Biochemist: The target is a FecR family protein from Bordetella pertussis: MADASTGVGERRQIVPGPGVRLVLASDSAVRLRIDATRRAIALLRGEMLVDVHSGAAQPALQVDTGYGMALAEQARFGVCRAGGSARIGVYAGSVQVASAPHAPWHRGEAGESLRLD

The starting binder is a nanobody: EVQLQASGGGLVQAGGSLRLSCAASGRTSSLSTTAWFRQAPGKEREFVTAINLWTGTTSYTDSVKGRFTISRDNAKNTVYLEMNSLKPEDTAVYYCATDRLGLYGEDDLDGDVDYWGQGTQVTVSS

Folding the sequences together gives this model.
């Protein structure tokens, strides 16, 4: 069950908690679990832009892309699901990604794009 | 869909050890956390321990710290619970559970679990 979604052609800005801002693009859906001890988002379909800024003692933001996990503390990045994969585009800061729990983590810096499948 | 199969329960004397397994099958790539809960006769189900499948971070309820160890084998989609120095108070049906967004203790019980396994009985005799 999605906590927030958009229809075709709709965009929606969400501030689900301190230091996290999302923009959902067309035909997108997310689940959210953000509280004092955890910051987690699952992208169920579509595309979103994520802006995360972590203060002291805040956990890294976890983003389940459907094809792997992204972790970020200070970053602006996009996540897009299409064609059996996820693409992550980093606009500022850095993001760590892994395609599976046992897979190696890779860091993406501003200007880089990463694929998870 | 995800299916969870808990196994490894049994009857053991106080001070003994058991190893429980929770094997996941189905669409497991989106799972974040696996946890163990237990329910003793006449009591409410309670959180025991959890492990984040991506980071390996663990948590334990106070009554089992130092005696129980949760671990993972992500290649086999299996989480283990090593139970040592067992006490009669540990007697319960043990359930594994999983969630896409994380399970971190007793406050996460009903609203946060996506999938429950069947229980496995652990009985500790004095």
């Amino acid at each position: 069950m999605a906590d927030a979604s958009t229809g075709v052609g709709e965009r929606r800005q969400i501030v689900p908690g301190p230091g996290v801002r999302l923009v959902l693009a067309s035909d997108s859906a997310v689940r959210l679990r953000i509280d004092a001890t955890r910051r987690a988002i699952a992208l169920l379909r579509g595309e979103m832009l994520v802006d995360v800024h972590s203060g002291a003692a805040q956990p890294a933001l976890q983003v389940d892309t459907g094809y792997g996990m992204a972790l970020a503390e200070q970053a602006r990045f996009g996540v897009c699901r299409a064609g059996g994969s996820a693409r992550i585009g980093v606009y500022a800061g850095s993001v760590q990604v892994a395609s599976a729990p046992h897979a190696p983590w890779h860091r993406g810096e501003a200007g880089e794009s990463l694929r998870l499948d | 869909e995800v299916q969870l199969q808990a196994s490894g329960g049994g009857l053991v004397q106080a001070g003994g050890s058991l190893r429980l397994s929770c094997a996941a099958s189905g669409r497991t790539s989106s799972l974040s956390t696996t946890a163990w809960f237990r329910q003793a006769p006449g009591k409410e189900r309670e959180f025991v321990t959890a492990i984040n499948l991506w980071t390996g971070t663990t948590s334990y309820t106070d009554s089992v710290k130092g005696r129980f160890t949760i671990s993972r084998d992500n290649a086999k989609n299996t989480v283990y619970l090593e139970m040592n120095s067992l006490k009669p108070e540990d007697t319960a049906v043990y359930y594994c559970a999983t969630d896409r967004l994380g399970l971190y203790g007793e406050d996460d019980l009903d609203g946060d679990v996506d999938y429950w396994g069947q229980g496995t009985q652990v009985t500790v005799s004095s």

Structural biologist: Every structure and every gain, loss or tie here is computed, not measured.

Biochemist: Is the nanobody mutant Ser30Phe, Arg100Val, Tyr104Gly a gain or a loss for binding?

Structural biologist: A predicted loss. It gives up Arg100's salt bridge to target Asp64 and Tyr104's packing against target Arg38, while Ser30 only grazed Asp64. No reliable pose emerges to show the new contacts.

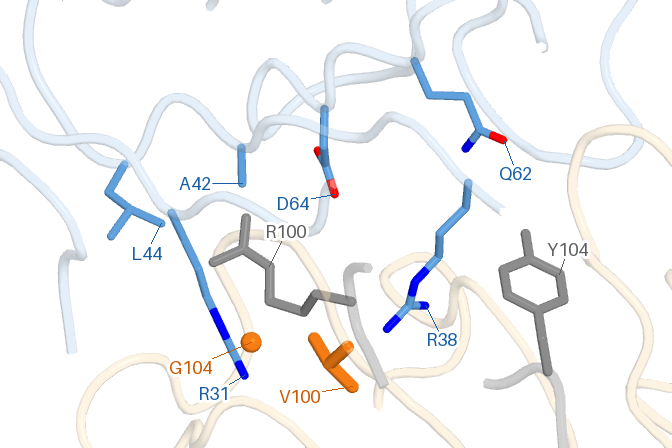
Arg100Val and Tyr104Gly near target Arg38 and Asp64, with old side chains gray, new ones orange and target residues blue. Only one of the repeated predictions is pictured each time, with dashes for its possible hydrogen bonds; the discussion ignores those that don't recur across predictions.

Biochemist: Would Asp99Pro, Gly102Ile and Tyr104Glu hurt the grip?

Structural biologist: Yes, predicted binding weakens greatly, and the pose is uncertain. Asp99 paired with target Arg31, while Gly102's backbone and Tyr104 held target Arg38. Proline and isoleucine may distort this loop, CDR3.

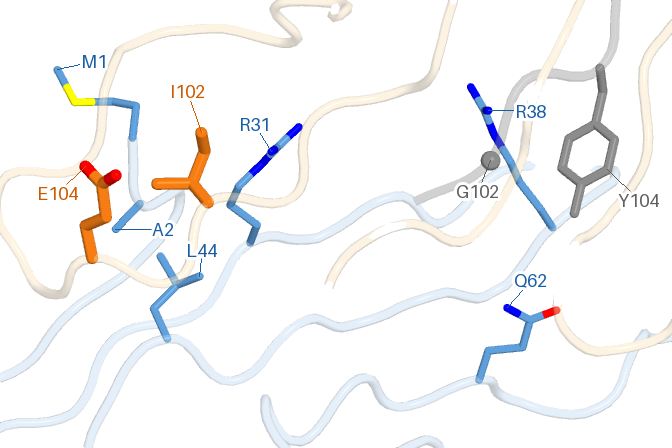
Gly102Ile and Tyr104Glu overlaid on the earlier pose, near target Arg31 and Arg38.

Biochemist: Do Ser29Tyr, Leu31Ile and Trp54Tyr improve recognition?

Structural biologist: Yes, modelled recognition improves, making this the best design so far. Like tryptophan, Tyr54 covers target Gly68, Met69, Ala98, Ala100, Pro101 and Trp105. Tyr29 and Ile31 now brush target Pro101, which also gains packing from binder Leu53 and a backbone hydrogen bond with binder Asn74. No single mutation can take the credit.

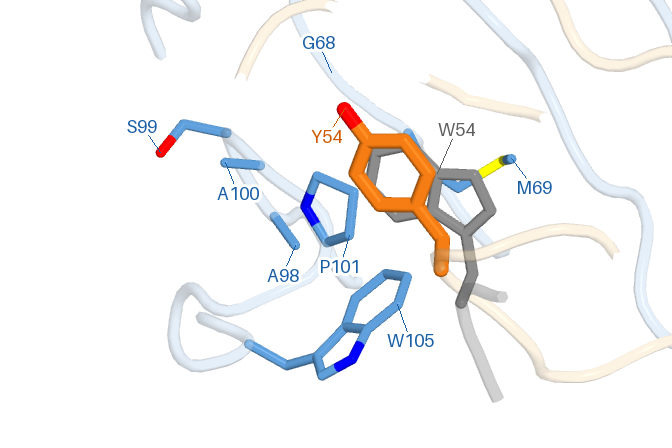
Trp54Tyr beside target Met69, Pro101 and Trp105.

Biochemist: Up, down or flat after adding Ser32Gly and Asp112Pro?

Structural biologist: About flat in the prediction, so neither is kept. Ser32's hydrogen bond to target Asp64 and Asp112's salt bridge to target Arg31 disappear. New packing of binder Arg100 against target Ala42 may compensate.

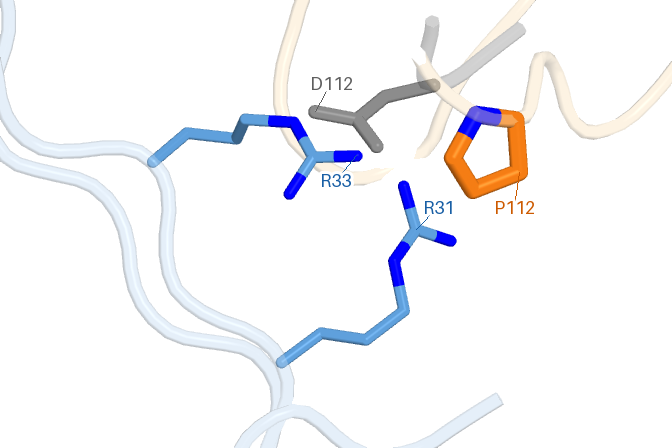
Asp112Pro near target Arg31 and Arg33, with the old binder overlaid on the new pose.

Biochemist: Is the Asp99Thr, Glu106Ala mutant predicted to bind better?

Structural biologist: Yes, far better, and it becomes the best design so far. Its mutated residues' contacts don't explain why: position 99 still grazes target Arg31, and 106 has no steady partner. Shedding negative charge may resettle CDR3, since binder Arg100 now meets target Ala42 and binder Tyr104 engages target Arg39.

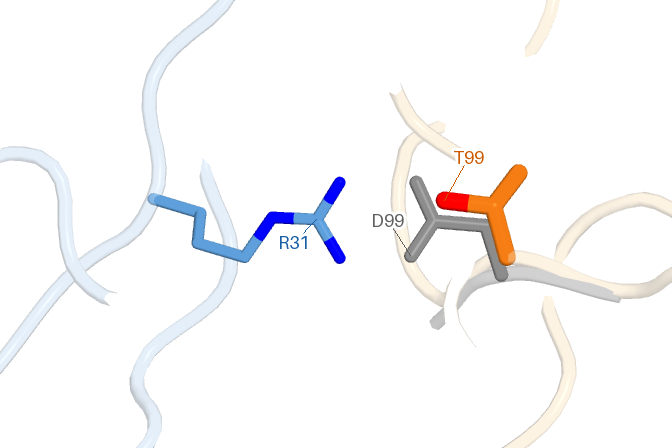
Asp99Thr beside target Arg31, with the old binder overlaid on the new pose.

Biochemist: Are Arg27Asp and Ser30Asp a gain or a loss from there?

Structural biologist: A large predicted loss, despite removing Arg27 from beside the like-charged target Arg81. Neither aspartate finds a steady partner, the pose shifts, and binder Tyr29 leaves target Tyr67. Ser30 lay near target Asp64, so an acid there may be repelled.

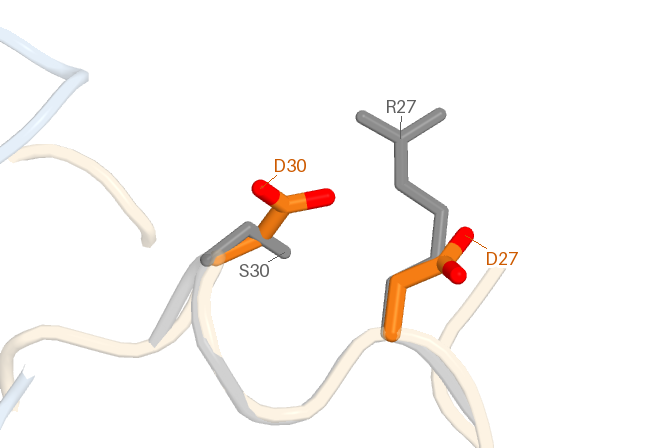
Arg27Asp and Ser30Asp, with the old binder overlaid on the new pose and no target residue close enough to draw.

Biochemist: Would Arg27Ser with Asp112Trp loosen the grip?

Structural biologist: Yes, severely in the model, with no dependable pose. Again the like-charge pairing at 27 goes, but so does Asp112's salt bridge, now with target Arg33, which tryptophan cannot form.

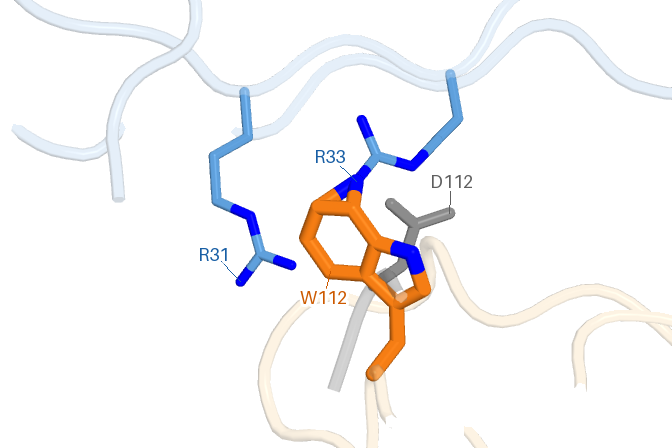
Asp112Trp near target Arg31 and Arg33.

Biochemist: Do Arg100Met and Leu101Ile improve recognition?

Structural biologist: No, predicted recognition worsens sharply. Arg100 formed a salt bridge with target Asp64 and hydrogen bonds to the target backbone at Leu43 and Asp64; methionine makes only glancing contact. Ile101 trades target Ala40 and Ile41 for Ala42.

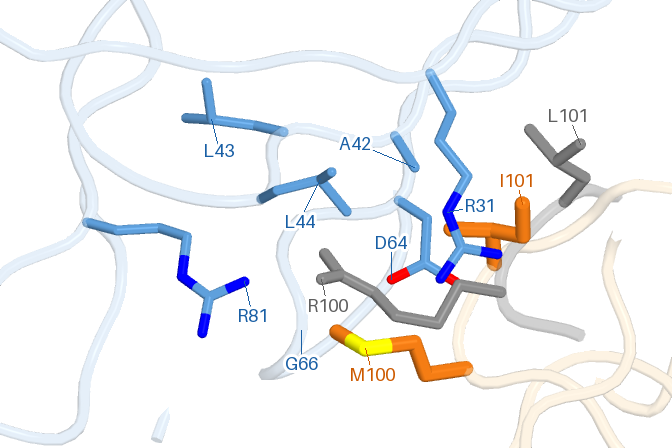
Arg100Met and Leu101Ile near target Arg31, Ala42 and Asp64.

Biochemist: Up, down or flat after Arg100Pro and Tyr104Leu?

Structural biologist: Far down, as computed. Pro100 still packs but loses arginine's polar bonds. Tyr104 lay against target Arg38, Arg39, Pro59 and Gln62, with hydrogen bonds besides, whereas leucine merely skims Arg38.

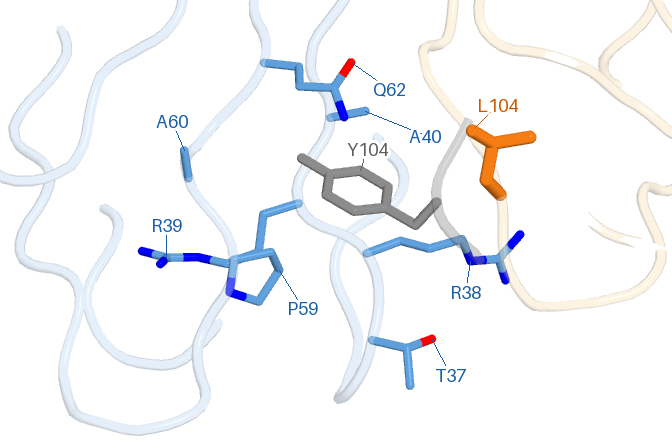
Tyr104Leu among target Arg38, Arg39, Pro59 and Gln62.

Biochemist: Is Arg100Asn with Gly111Gln the better binder?

Structural biologist: No, predicted far worse. The shorter, neutral Asn100 touches target Asp64 without the salt bridge, and binder Asp107 loses its bridge to target Arg38. Position 111 has no steady contact either way.

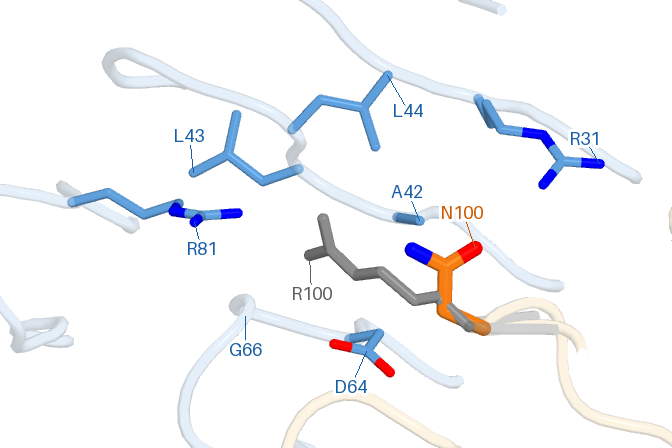
Arg100Asn near target Leu43 and Asp64.

Biochemist: Would you call Leu103Asn with Asp112Tyr a gain or a loss?

Structural biologist: A predicted loss. Position 103 loses its backbone hydrogen bond to target Gln62. Tyr112 hydrogen-bonds to target Asp3 and Arg33, which may not repay the lost salt bridge to Arg33.

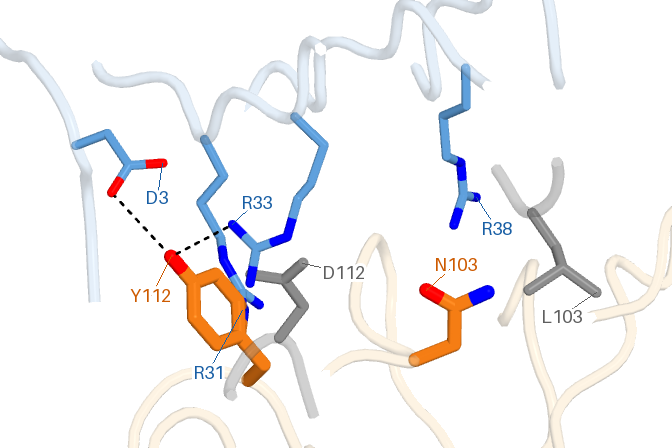
Asp112Tyr and Leu103Asn near target Asp3, Arg33 and Arg38.

Biochemist: Would Tyr29Ser and Tyr54Trp hurt the grip?

Structural biologist: Yes, these reversions weaken predicted binding. Trp54 covers much the same patch, but Ser29 loses tyrosine's packing against target Gly66 and Tyr67, suggesting that this ring contributes.

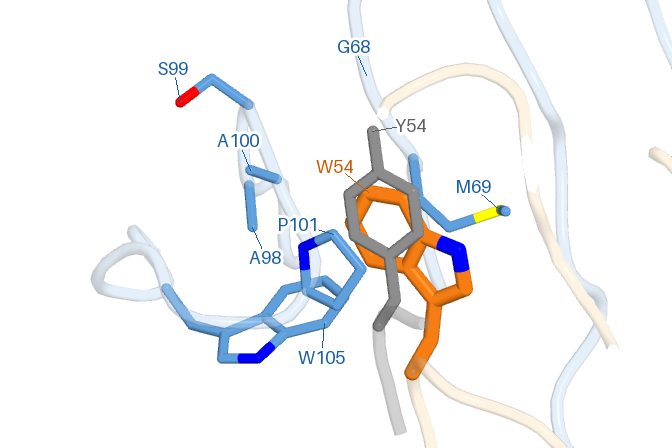
Tyr54Trp beside target Met69, Pro101 and Trp105.

Biochemist: Do Leu53Tyr, Leu101Ile and Asp107Leu improve recognition?

Structural biologist: No, modelled recognition is far worse. Leu53 rested on target Pro101, Leu101 on target Arg31, Ala40 and Ile41, and Asp107 paired with target Arg38. Without a trustworthy pose, the cause is unclear.

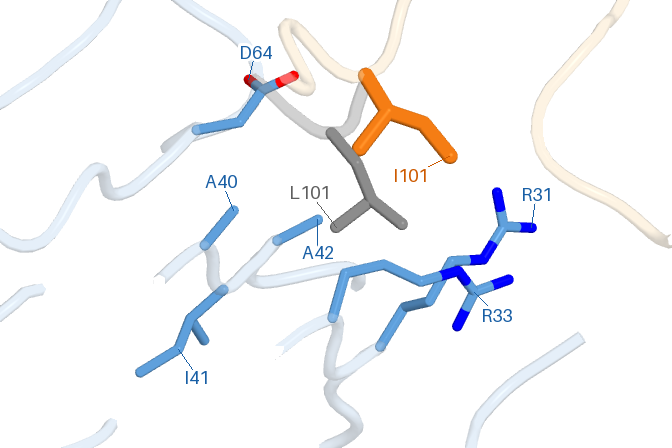
Leu101Ile near target Arg31, Ala40 and Ile41.

Biochemist: Up, down or flat with Tyr29Trp, Tyr54Phe and Asp107Asn?

Structural biologist: Down, by prediction. Phe54 keeps tyrosine's contacts, but Trp29 only brushes the target, and neutral Asn107 forfeits the salt bridge to target Arg38.

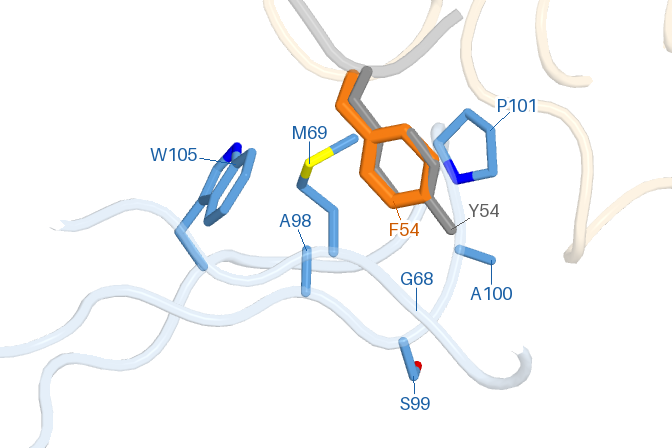
Tyr54Phe beside target Met69, Pro101 and Trp105.

Biochemist: Is the Asp112Phe, Asp114Ser mutant expected to bind better?

Structural biologist: No, far worse. Those aspartates paired with target Arg33 and Arg31, respectively. Phe112 lies against target Met1 and Arg31, and Ser114 holds nothing steadily. Packing seems a poor substitute for charge here.

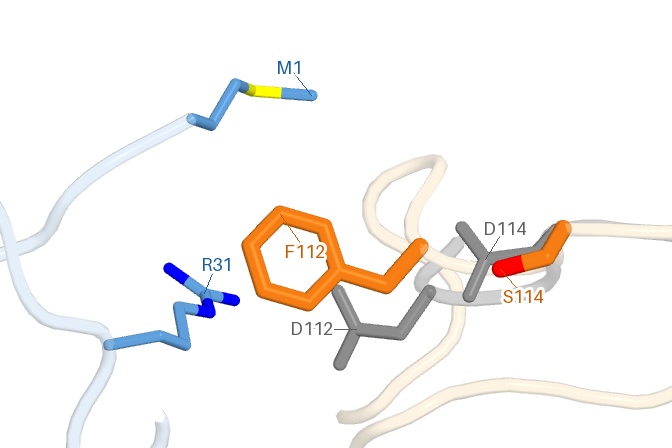
Asp112Phe and Asp114Ser near target Met1 and Arg31, with the old binder overlaid on the new pose.

Biochemist: Gain or loss for Arg27Lys with Tyr54Phe?

Structural biologist: A computed loss, which the contacts at those positions hardly explain. Lys27 stays clear of target Arg81, and Phe54 packs as tyrosine did. Elsewhere, binder Ser32 loses its hydrogen bond to target Asp64.

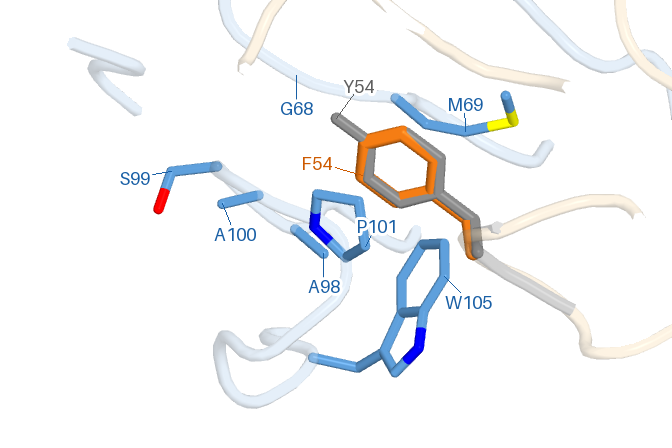
Tyr54Phe near target Gly68, Ala98 and Trp105.

Biochemist: Would Tyr29Trp, Leu101Phe and Gly102Ala weaken the grip?

Structural biologist: Yes, greatly in the prediction. Trp29 leaves target Tyr67, and Phe101 exchanges target Ala40 and Ile41 for Ala42, perhaps fitting less well than leucine. Ala102's backbone gains a hydrogen bond to target Asp64, but binder Arg100 loses its bond to that residue's backbone.

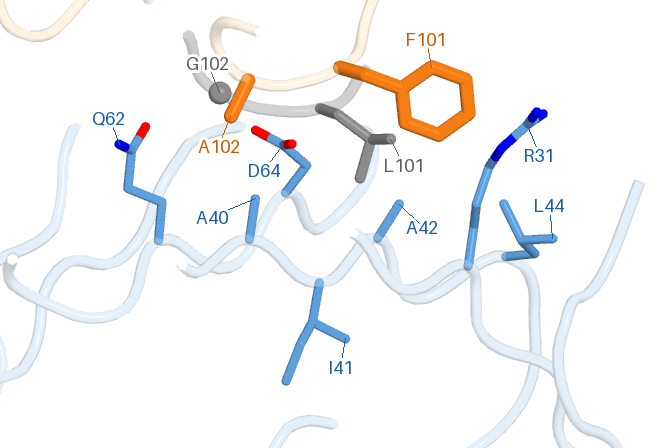
Leu101Phe and Gly102Ala near target Ala40, Ile41, Ala42 and Asp64.

Biochemist: Do Arg100His and Tyr104Asp improve recognition?

Structural biologist: Yes, predicted recognition improves, and both are kept. His100 only grazes target Ala42, Leu44 and Asp64, and Asp104 retains just a hydrogen bond to target Gln62. However, binder Leu101 and Leu103 gain packing against target Leu32 and Arg33, respectively. That packing, and less positive charge facing an arginine-rich surface, may outweigh the lost bonds. Removing arginine cannot be the whole explanation, since the other mutants lacking Arg100 fare worse.

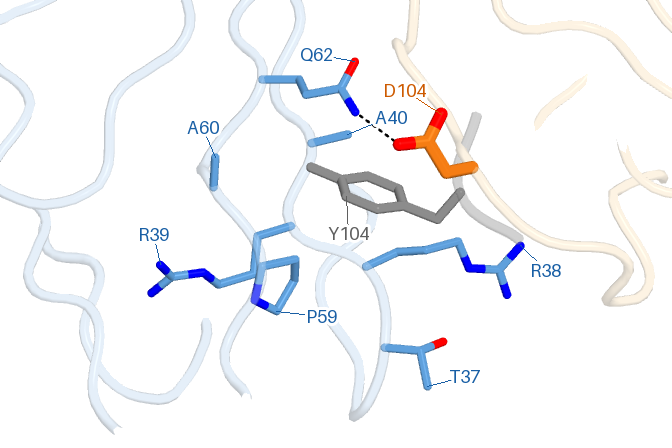
Tyr104Asp among target Arg38, Arg39 and Gln62.

Biochemist: Which design is best overall?

Structural biologist: That last one, predicted to bind far better than the start. It carries Ser29Tyr, Leu31Ile, Trp54Tyr, Asp99Thr, Arg100His, Tyr104Asp and Glu106Ala: EVQLQASGGGLVQAGGSLRLSCAASGRTYSISTTAWFRQAPGKEREFVTAINLYTGTTSYTDSVKGRFTISRDNAKNTVYLEMNSLKPEDTAVYYCATTHLGLDGADDLDGDVDYWGQGTQVTVSS

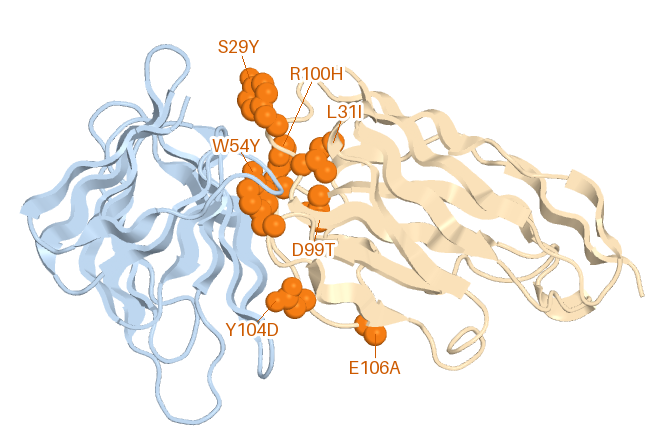
The final complex, with the target pale blue, the binder pale orange and side chains that differ from the start as orange spheres.

Biochemist: What does this target want from a binder?

Structural biologist: The predictions favor tyrosines at binder positions 29 and 54, the first against target Gly66 and Tyr67, the second on the hydrophobic patch around target Met69, Pro101 and Trp105. In CDR3, they favor Leu101 against the target strands bearing Arg31 and Ile41, acids at 112 and 114 for target Arg33 and Arg31, and a hydrogen-bonding residue at 104 for target Gln62, best as Asp104 alongside His100.

They disfavor acids at binder positions 27 and 30, aromatics at 112, isoleucine or phenylalanine at 101, and neutralizing Asp107. Every mutant combines mutations, so each single-position preference remains an inference.